# Redesigning a minibinder against shikimate kinase

The target was shikimate kinase from Lentisphaerota.

Target sequence: MKTSSRKNITLCGIKHAGKTSAAKALSALTGMPFADSDDALKELYCKETGTDLTVRAIFQTLGESGFRQLEVRALRDLFSGNECMIIALGGGVLSNPFLTEEDRKNFGFLCCLDVQDEVAYQRIIQNGLPPFLKDKPDPFQALCEMNRSRREMFREYADFIVEIGDAGEATPEKTAEKILAAYEENK

Starting binder sequence: SIIEELREEFEEIKDSLWDAFANYAQENLYPKKATLEQRKKAVAKFGAFIEELEKEFEKFIEELEKQ

This is the structural model for those sequences.
Amino acid sequence: MKTSSRKNITLCGIKHAGKTSAAKALSALTGMPFADSDDALKELYCKETGTDLTVRAIFQTLGESGFRQLEVRALRDLFSGNECMIIALGGGVLSNPFLTEEDRKNFGFLCCLDVQDEVAYQRIIQNGLPPFLKDKPDPFQALCEMNRSRREMFREYADFIVEIGDAGEATPEKTAEKILAAYEENK
Amino acid sequence: SIIEELREEFEEIKDSLWDAFANYAQENLYPKKATLEQRKKAVAKFGAFIEELEKEFEKFIEELEKQ
């Protein structure tokens, strides 16, 4: 059975996959408004506590369980709106244990940006190793293992996977056009 | 390092430019005003501009690294 109702288009991907810029390009292509789940999380935290913190600081303050609960509440705020949106998901959202099946349905057309580990690592080291890698005896292998788990989640949940290879072709506009084409084919 | 700081700043600039363009598109190229083809053309043109900025930035970084 097919419906003609609009759905959210939700982007996930590993850090440095260009997810946010691709989502903004897709917003411009479709006319759908853009939201970032990390921004929604920060706004909710600030509203409840009066404190304007980074996502990293909020995670450090609340711990993983508290952060993941806040993350789901922020997503539900986005889902409660009247308009279908382009949503860029923060890292780790797909594995959030507090997501329900109803929450997952509200992602609508879920697109995951998959970046080869070598490409992702080169992008990360250009900006300096993040704390979760600094103390690892083999930072590249640690990244690979983390991304393997994320790719398993992509295969389980995504409606479409954008492959971003070492060809250096992953511009936001090209990624957005691929997503739009896949979305149109799945109407 | 200073090179790493410049790269971080450049990434932030690119993100900010995409945000400004997306806001422009929401106000000036929304579906009732602009066709899909007009929006595709605008996005491609803006993307090409960003790609040119990336090329110029990398040339600048290469010159710094030669010193």

All structures and binding effects described here were predicted by computation, and none was measured.

## Round 1: Ala22Val

Ala22Val, in the binder's first helix, had a positive predicted effect, and the variant became the parent, the design on which the next swap was made. Both side chains rested against target Lys24, so valine's extra methyl groups may have covered the lysine's hydrocarbon stem more fully.

Elsewhere, binder Tyr30 replaced Pro31 against target Gly31, and binder Lys40 reached target Glu177. Binder Asp15 lost its hydrogen bond to target Ser21, and Asp19 its packing against Lys24.

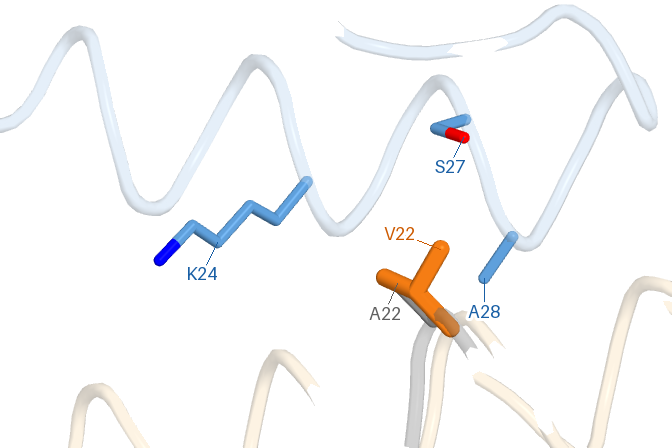
Ala22Val, with the old side chain in gray, the new one in orange, and target Lys24, Ser27 and Ala28 in blue. Dashes in these pictures mark polar contacts in a single prediction; some don't hold up in repeat predictions, and the text doesn't count them.

## Round 2: Val22His/Lys40Phe

Val22His/Lys40Phe, one swap in each helix, gave a far poorer predicted binder and was dropped. In the parent, Val22 met target Lys24, while Lys40 lay against target Leu29 and Glu177. The variant could not be placed reliably on the target. Histidine may have crowded Lys24, or losing a positive charge near Glu177 may have hurt, but neither swap was tested alone.

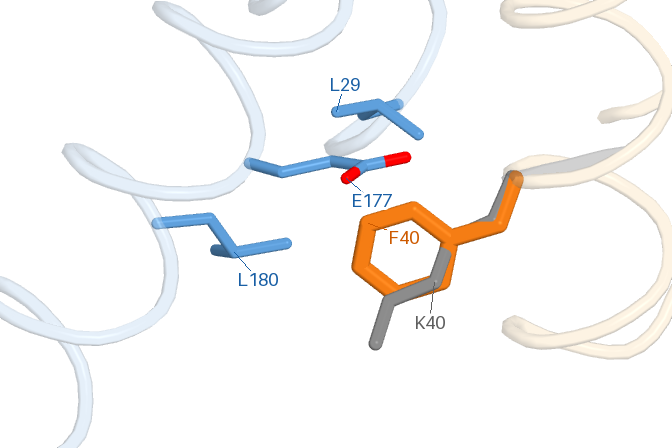
Lys40Phe beside target Leu29, Glu177 and Leu180.

## Round 3: Arg39Glu/Ala48Arg

The predicted effect of Arg39Glu/Ala48Arg, both in the second helix, was strongly negative, and the parent stayed. Binder Arg39 had leaned on target Leu29 and hydrogen-bonded to its backbone, whereas Ala48 had only grazed target Glu173. No dependable binding mode emerged. Arg39 had more to lose, although this pair alone could not assign the blame.

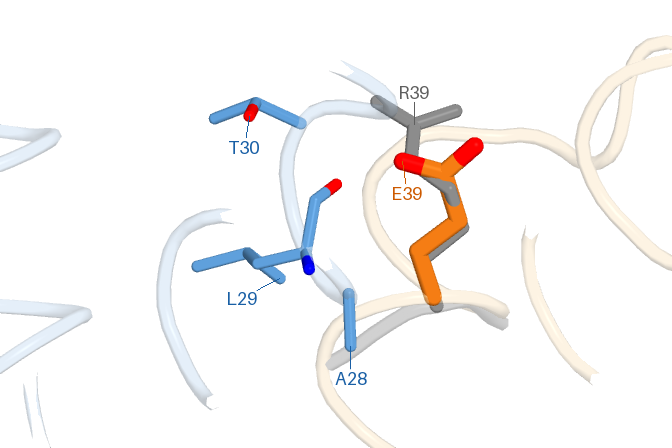
Arg39Glu, superimposed on the parent's pose, with target Ala28, Leu29 and Thr30.

## Round 4: Gly47Val

Gly47Val, in the second helix, made a better predicted binder and was kept. Glycine had scarcely reached target Glu173, but valine sat against both Pro172 and Glu173, plausibly filling an empty space with nonpolar surface. Binder Glu51 also no longer lay close to the like charge of Glu173, which may have eased repulsion.

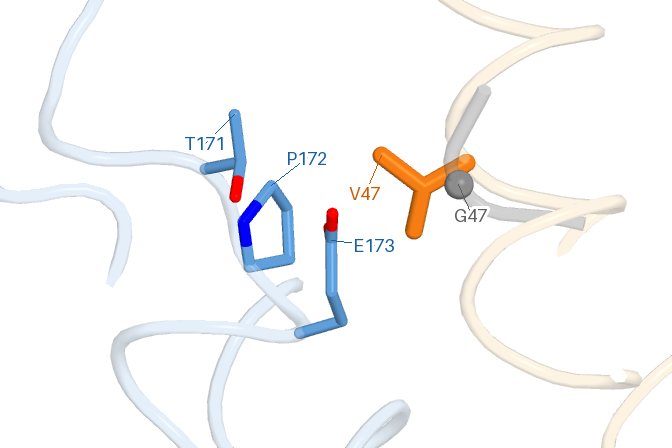
Gly47Val with target Thr171, Pro172 and Glu173.

## Round 5: Arg39Glu

On its own, Arg39Glu had a strongly negative predicted effect and was discarded. The parent's arginine lay against target Leu29, while the variant had no trustworthy placement. This swap therefore sufficed for a loss like that of round 3. Glutamate is shorter and oppositely charged, and probably suited the backbone carbonyls at the end of the target helix poorly.

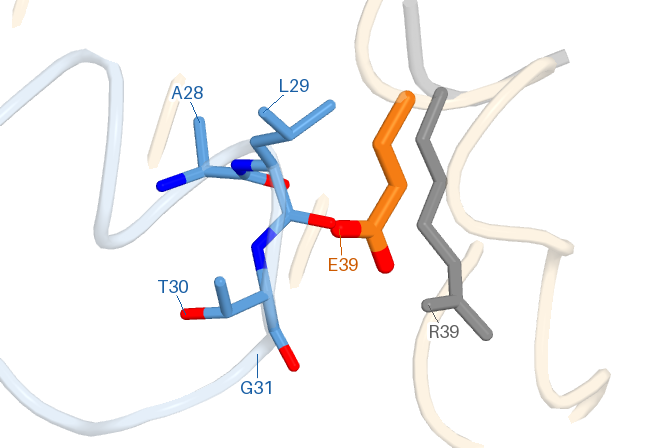
Arg39Glu, overlaid on the parent's pose, near target Ala28, Leu29, Thr30 and Gly31.

## Round 6: Trp18Phe

With Trp18Phe in the first helix, the design was a poorer predicted binder, so tryptophan stayed. Its indole had spanned target Ser21, Lys24, Ala25 and Pro172. Phenylalanine kept the first three contacts but lost Pro172, suggesting that a single ring was too small to bridge the two target helices.

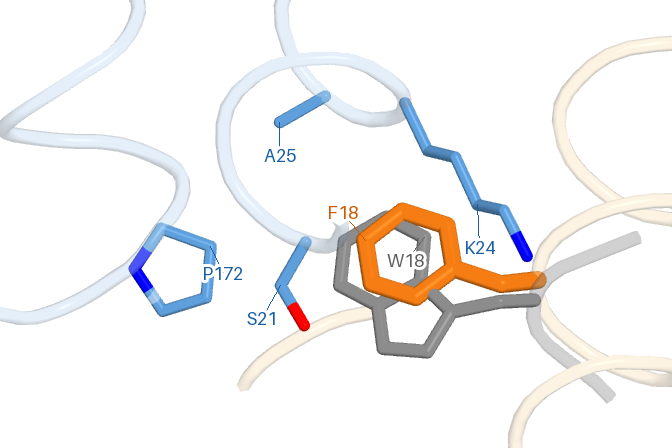
Trp18Phe among target Ser21, Lys24, Ala25 and Pro172.

## Round 7: Leu36Ser

Leu36Ser, early in the second helix, produced a much poorer predicted binder and was not retained. Leucine had made a hydrophobic contact with target Leu29, and serine found no consistent partner. A small polar side chain probably left this edge of the interface less well covered, and may also have weakened the binder's helix.

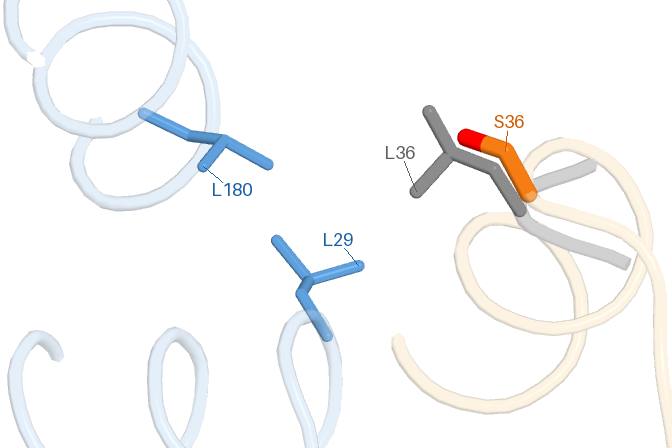
Leu36Ser near target Leu29 and Leu180.

## Round 8: Arg39Gln

For Arg39Gln, the predicted effect was strongly negative, leaving the parent unchanged. Arginine had rested on target Leu29, and with glutamine the binder's position became uncertain. Since glutamine is neutral, an added negative charge could not be the whole explanation at this site. Arginine's reach or positive charge seemed to matter in its own right.

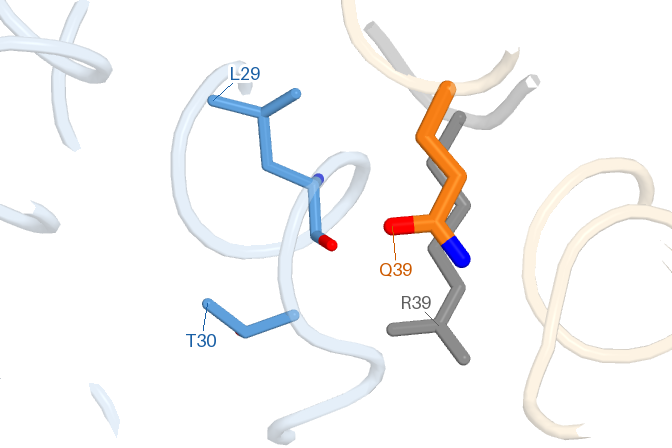
Arg39Gln alongside target Leu29 and Thr30.

## Round 9: Tyr30Val/Glu51Gln

Tyr30Val/Glu51Gln yielded a better predicted binder, and both swaps were carried forward. At the end of the binder's first helix, Tyr30 had hydrogen-bonded to the backbone of target Ala28, Leu29 and Gly31 and lain against Thr30 and Gly31. Valine kept only the packing against Gly31. In the second helix, Gln51 just brushed target Thr171, as glutamate had.

Binder Gln26 also lost a hydrogen bond to the target's Gly31 backbone, and binder Val43 lost contact with target Ala28, so the contacts did not explain the gain. Removing a negative charge in the vicinity of target Glu173 might have helped, but neither swap could be credited separately.

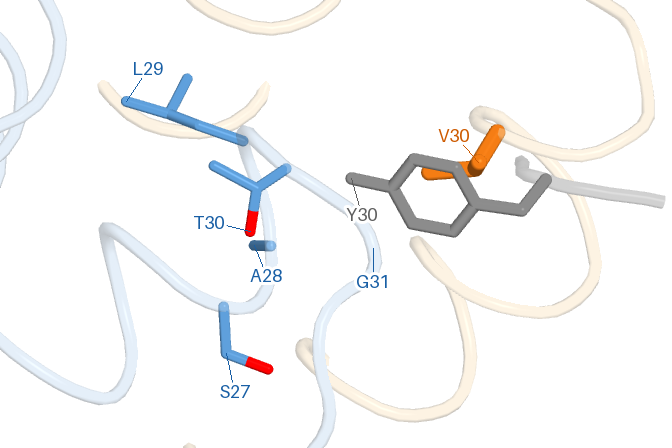
Tyr30Val with the target stretch from Ser27 to Gly31.

## Round 10: Arg39Phe

Arg39Phe was a far poorer predicted binder and was set aside. In this parent, Arg39 both touched target Leu29 and hydrogen-bonded to its backbone, whereas the variant gave no convincing complex. Phenylalanine offered bulk but no side-chain hydrogen-bond donor. With acidic, neutral polar and aromatic replacements all faring badly, the site appeared to need arginine's combination of length, charge and donors.

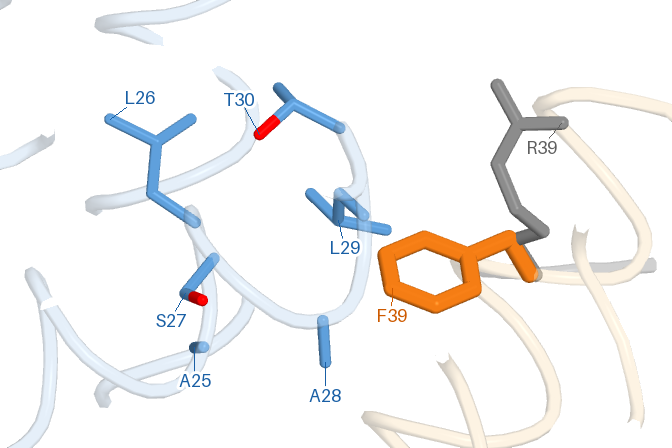
Arg39Phe, placed on the parent's pose, with target Ala25 through Thr30.

## Round 11: Pro31Ala

Pro31Ala, at the end of the first helix, had a positive predicted effect and entered the parent. Neither residue held a lasting contact with the target. Binder Gln26 even lost its packing against target Gly31 and its hydrogen bonds to Ser27 and the Met32 backbone. The contacts offered no reason for the gain, though alanine may have relieved strain in the helix by restoring the backbone NH that proline lacks.

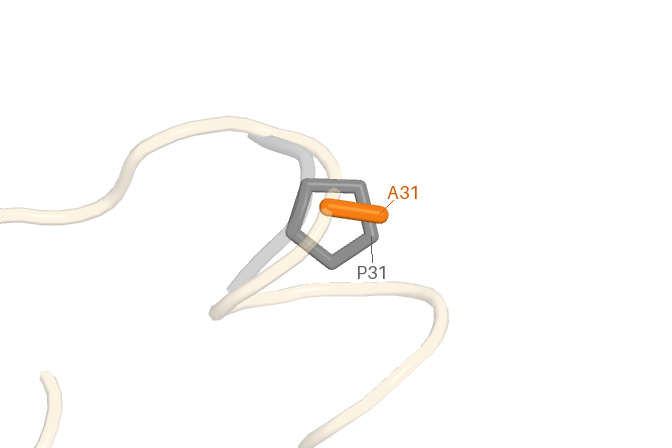
Pro31Ala, with no target residue near enough to be drawn.

## Round 12: Gln26Pro

Gln26Pro, within the first helix, was strongly negative in its predicted effect and was rejected. Glutamine had by then only skimmed target Gly31. Proline made no stable contact, and binder Val30 lost its own contact with Gly31. So large a penalty for replacing a lightly engaged residue suggested that proline had distorted the helix.

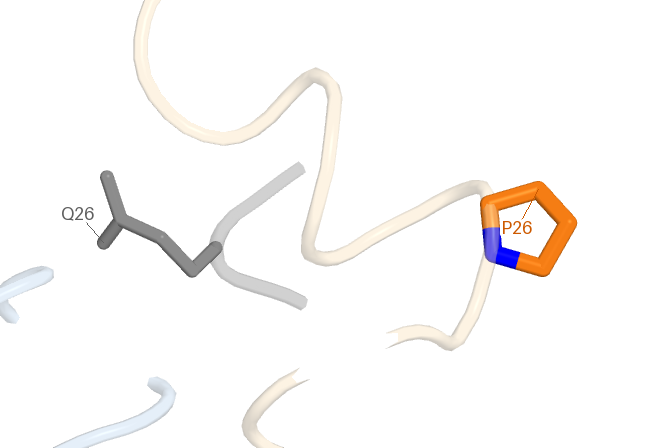
Gln26Pro, with the parent laid onto the new pose and no target residue close enough to show.

## Round 13: Gln26His

Gln26His gave a better predicted binder, which became the parent. Where glutamine had hardly reached target Gly31, histidine settled against it and hydrogen-bonded to both the side chain and the backbone of target Ser27. Binder Val30 also gained a contact with target Thr30. The rigid imidazole seemed well suited to this helix-to-loop junction, offering a flat face together with polar nitrogens.

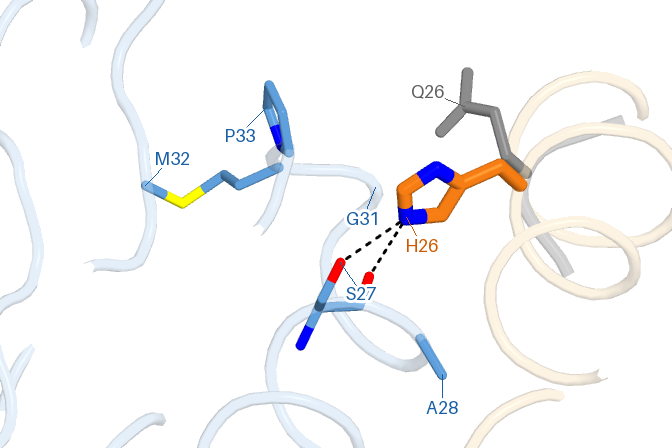
Gln26His beside target Ser27, Ala28, Gly31, Met32 and Pro33.

## Round 14: Leu36Asn

The predicted effect of Leu36Asn was negative, so leucine remained. In this parent, Leu36 made only glancing contact with target Leu180, and asparagine had no persistent partner. That small change hardly explained the result. Taken with Leu36Ser, it suggested that leucine's hydrophobicity or helix preference mattered even when direct contact was sparse.

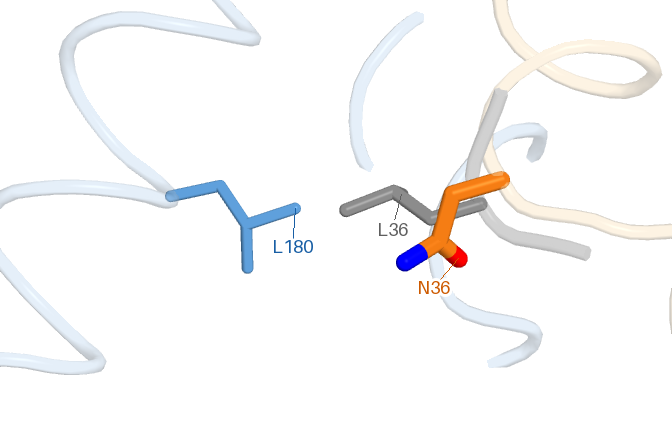
Leu36Asn near target Leu180.

## Round 15: Val47Arg

Val47Arg resulted in a poorer predicted binder and was not adopted. Arginine still lay against target Pro172 and Glu173, and binder Leu36 gained packing with target Leu180, but binder Trp18 lost contact with target Ser21. No salt bridge to Glu173 appeared. The longer side chain may have nudged the binder out of a fit that compact valine allowed.

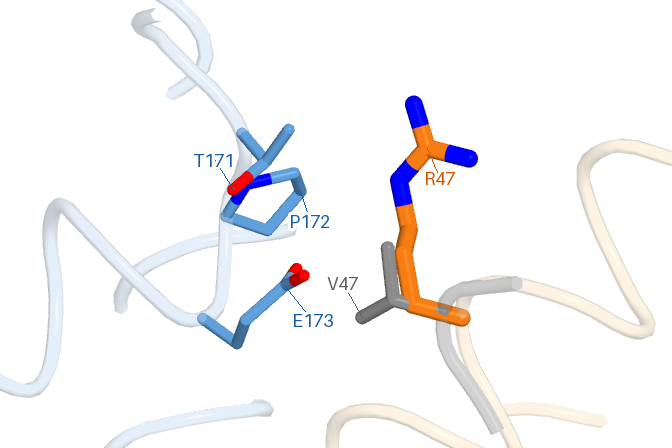
Val47Arg with target Thr171, Pro172 and Glu173.

## The final design

The best design was the one from round 13, carrying Ala22Val/Gln26His/Tyr30Val/Pro31Ala/Gly47Val/Glu51Gln. It was a far better predicted binder than the starting design, and its interface was modelled with confidence.

Final binder sequence: SIIEELREEFEEIKDSLWDAFVNYAHENLVAKKATLEQRKKAVAKFVAFIQELEKEFEKFIEELEKQ

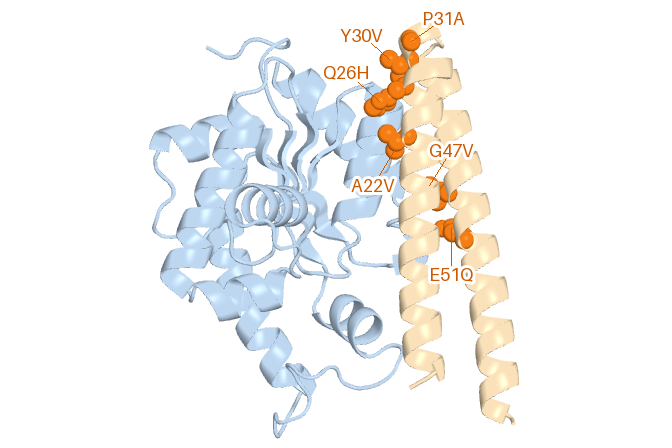
The final complex, with the target in pale blue, the binder in pale orange and the side chains that differ from the start as orange spheres.

## What this target wants from a binder

On the binder's first helix, the predictions favored a broad aromatic at position 18, where tryptophan bridged from target Ser21, Lys24 and Ala25 to Pro172. They also favored a compact hydrophobe at 22 against Lys24, and a hydrogen-bonding ring at 26 beside Ser27 and Gly31. On the second helix, they favored leucine at 36, valine at 47 against target Pro172 and Glu173, and most consistently arginine at 39, against target Leu29 and its backbone.

Other contacts completed the modelled interface but were never tested singly. Binder Arg7 hydrogen-bonded to target Asn127, and binder Asp19 formed a salt bridge with target Lys24. Binder Phe21 and Ala25 covered target Ala28, Val30 met the target's Thr30 and Gly31, and Lys40 and Val43 both lay against target Leu29.

The predictions disfavored replacing Arg39, shrinking the ring at 18, placing proline at 26, putting small polar residues at 36, and using either glycine or a long arginine at 47. They did not always reward extra hydrogen bonds, since two favorable rounds that altered the end of the first helix gave some up.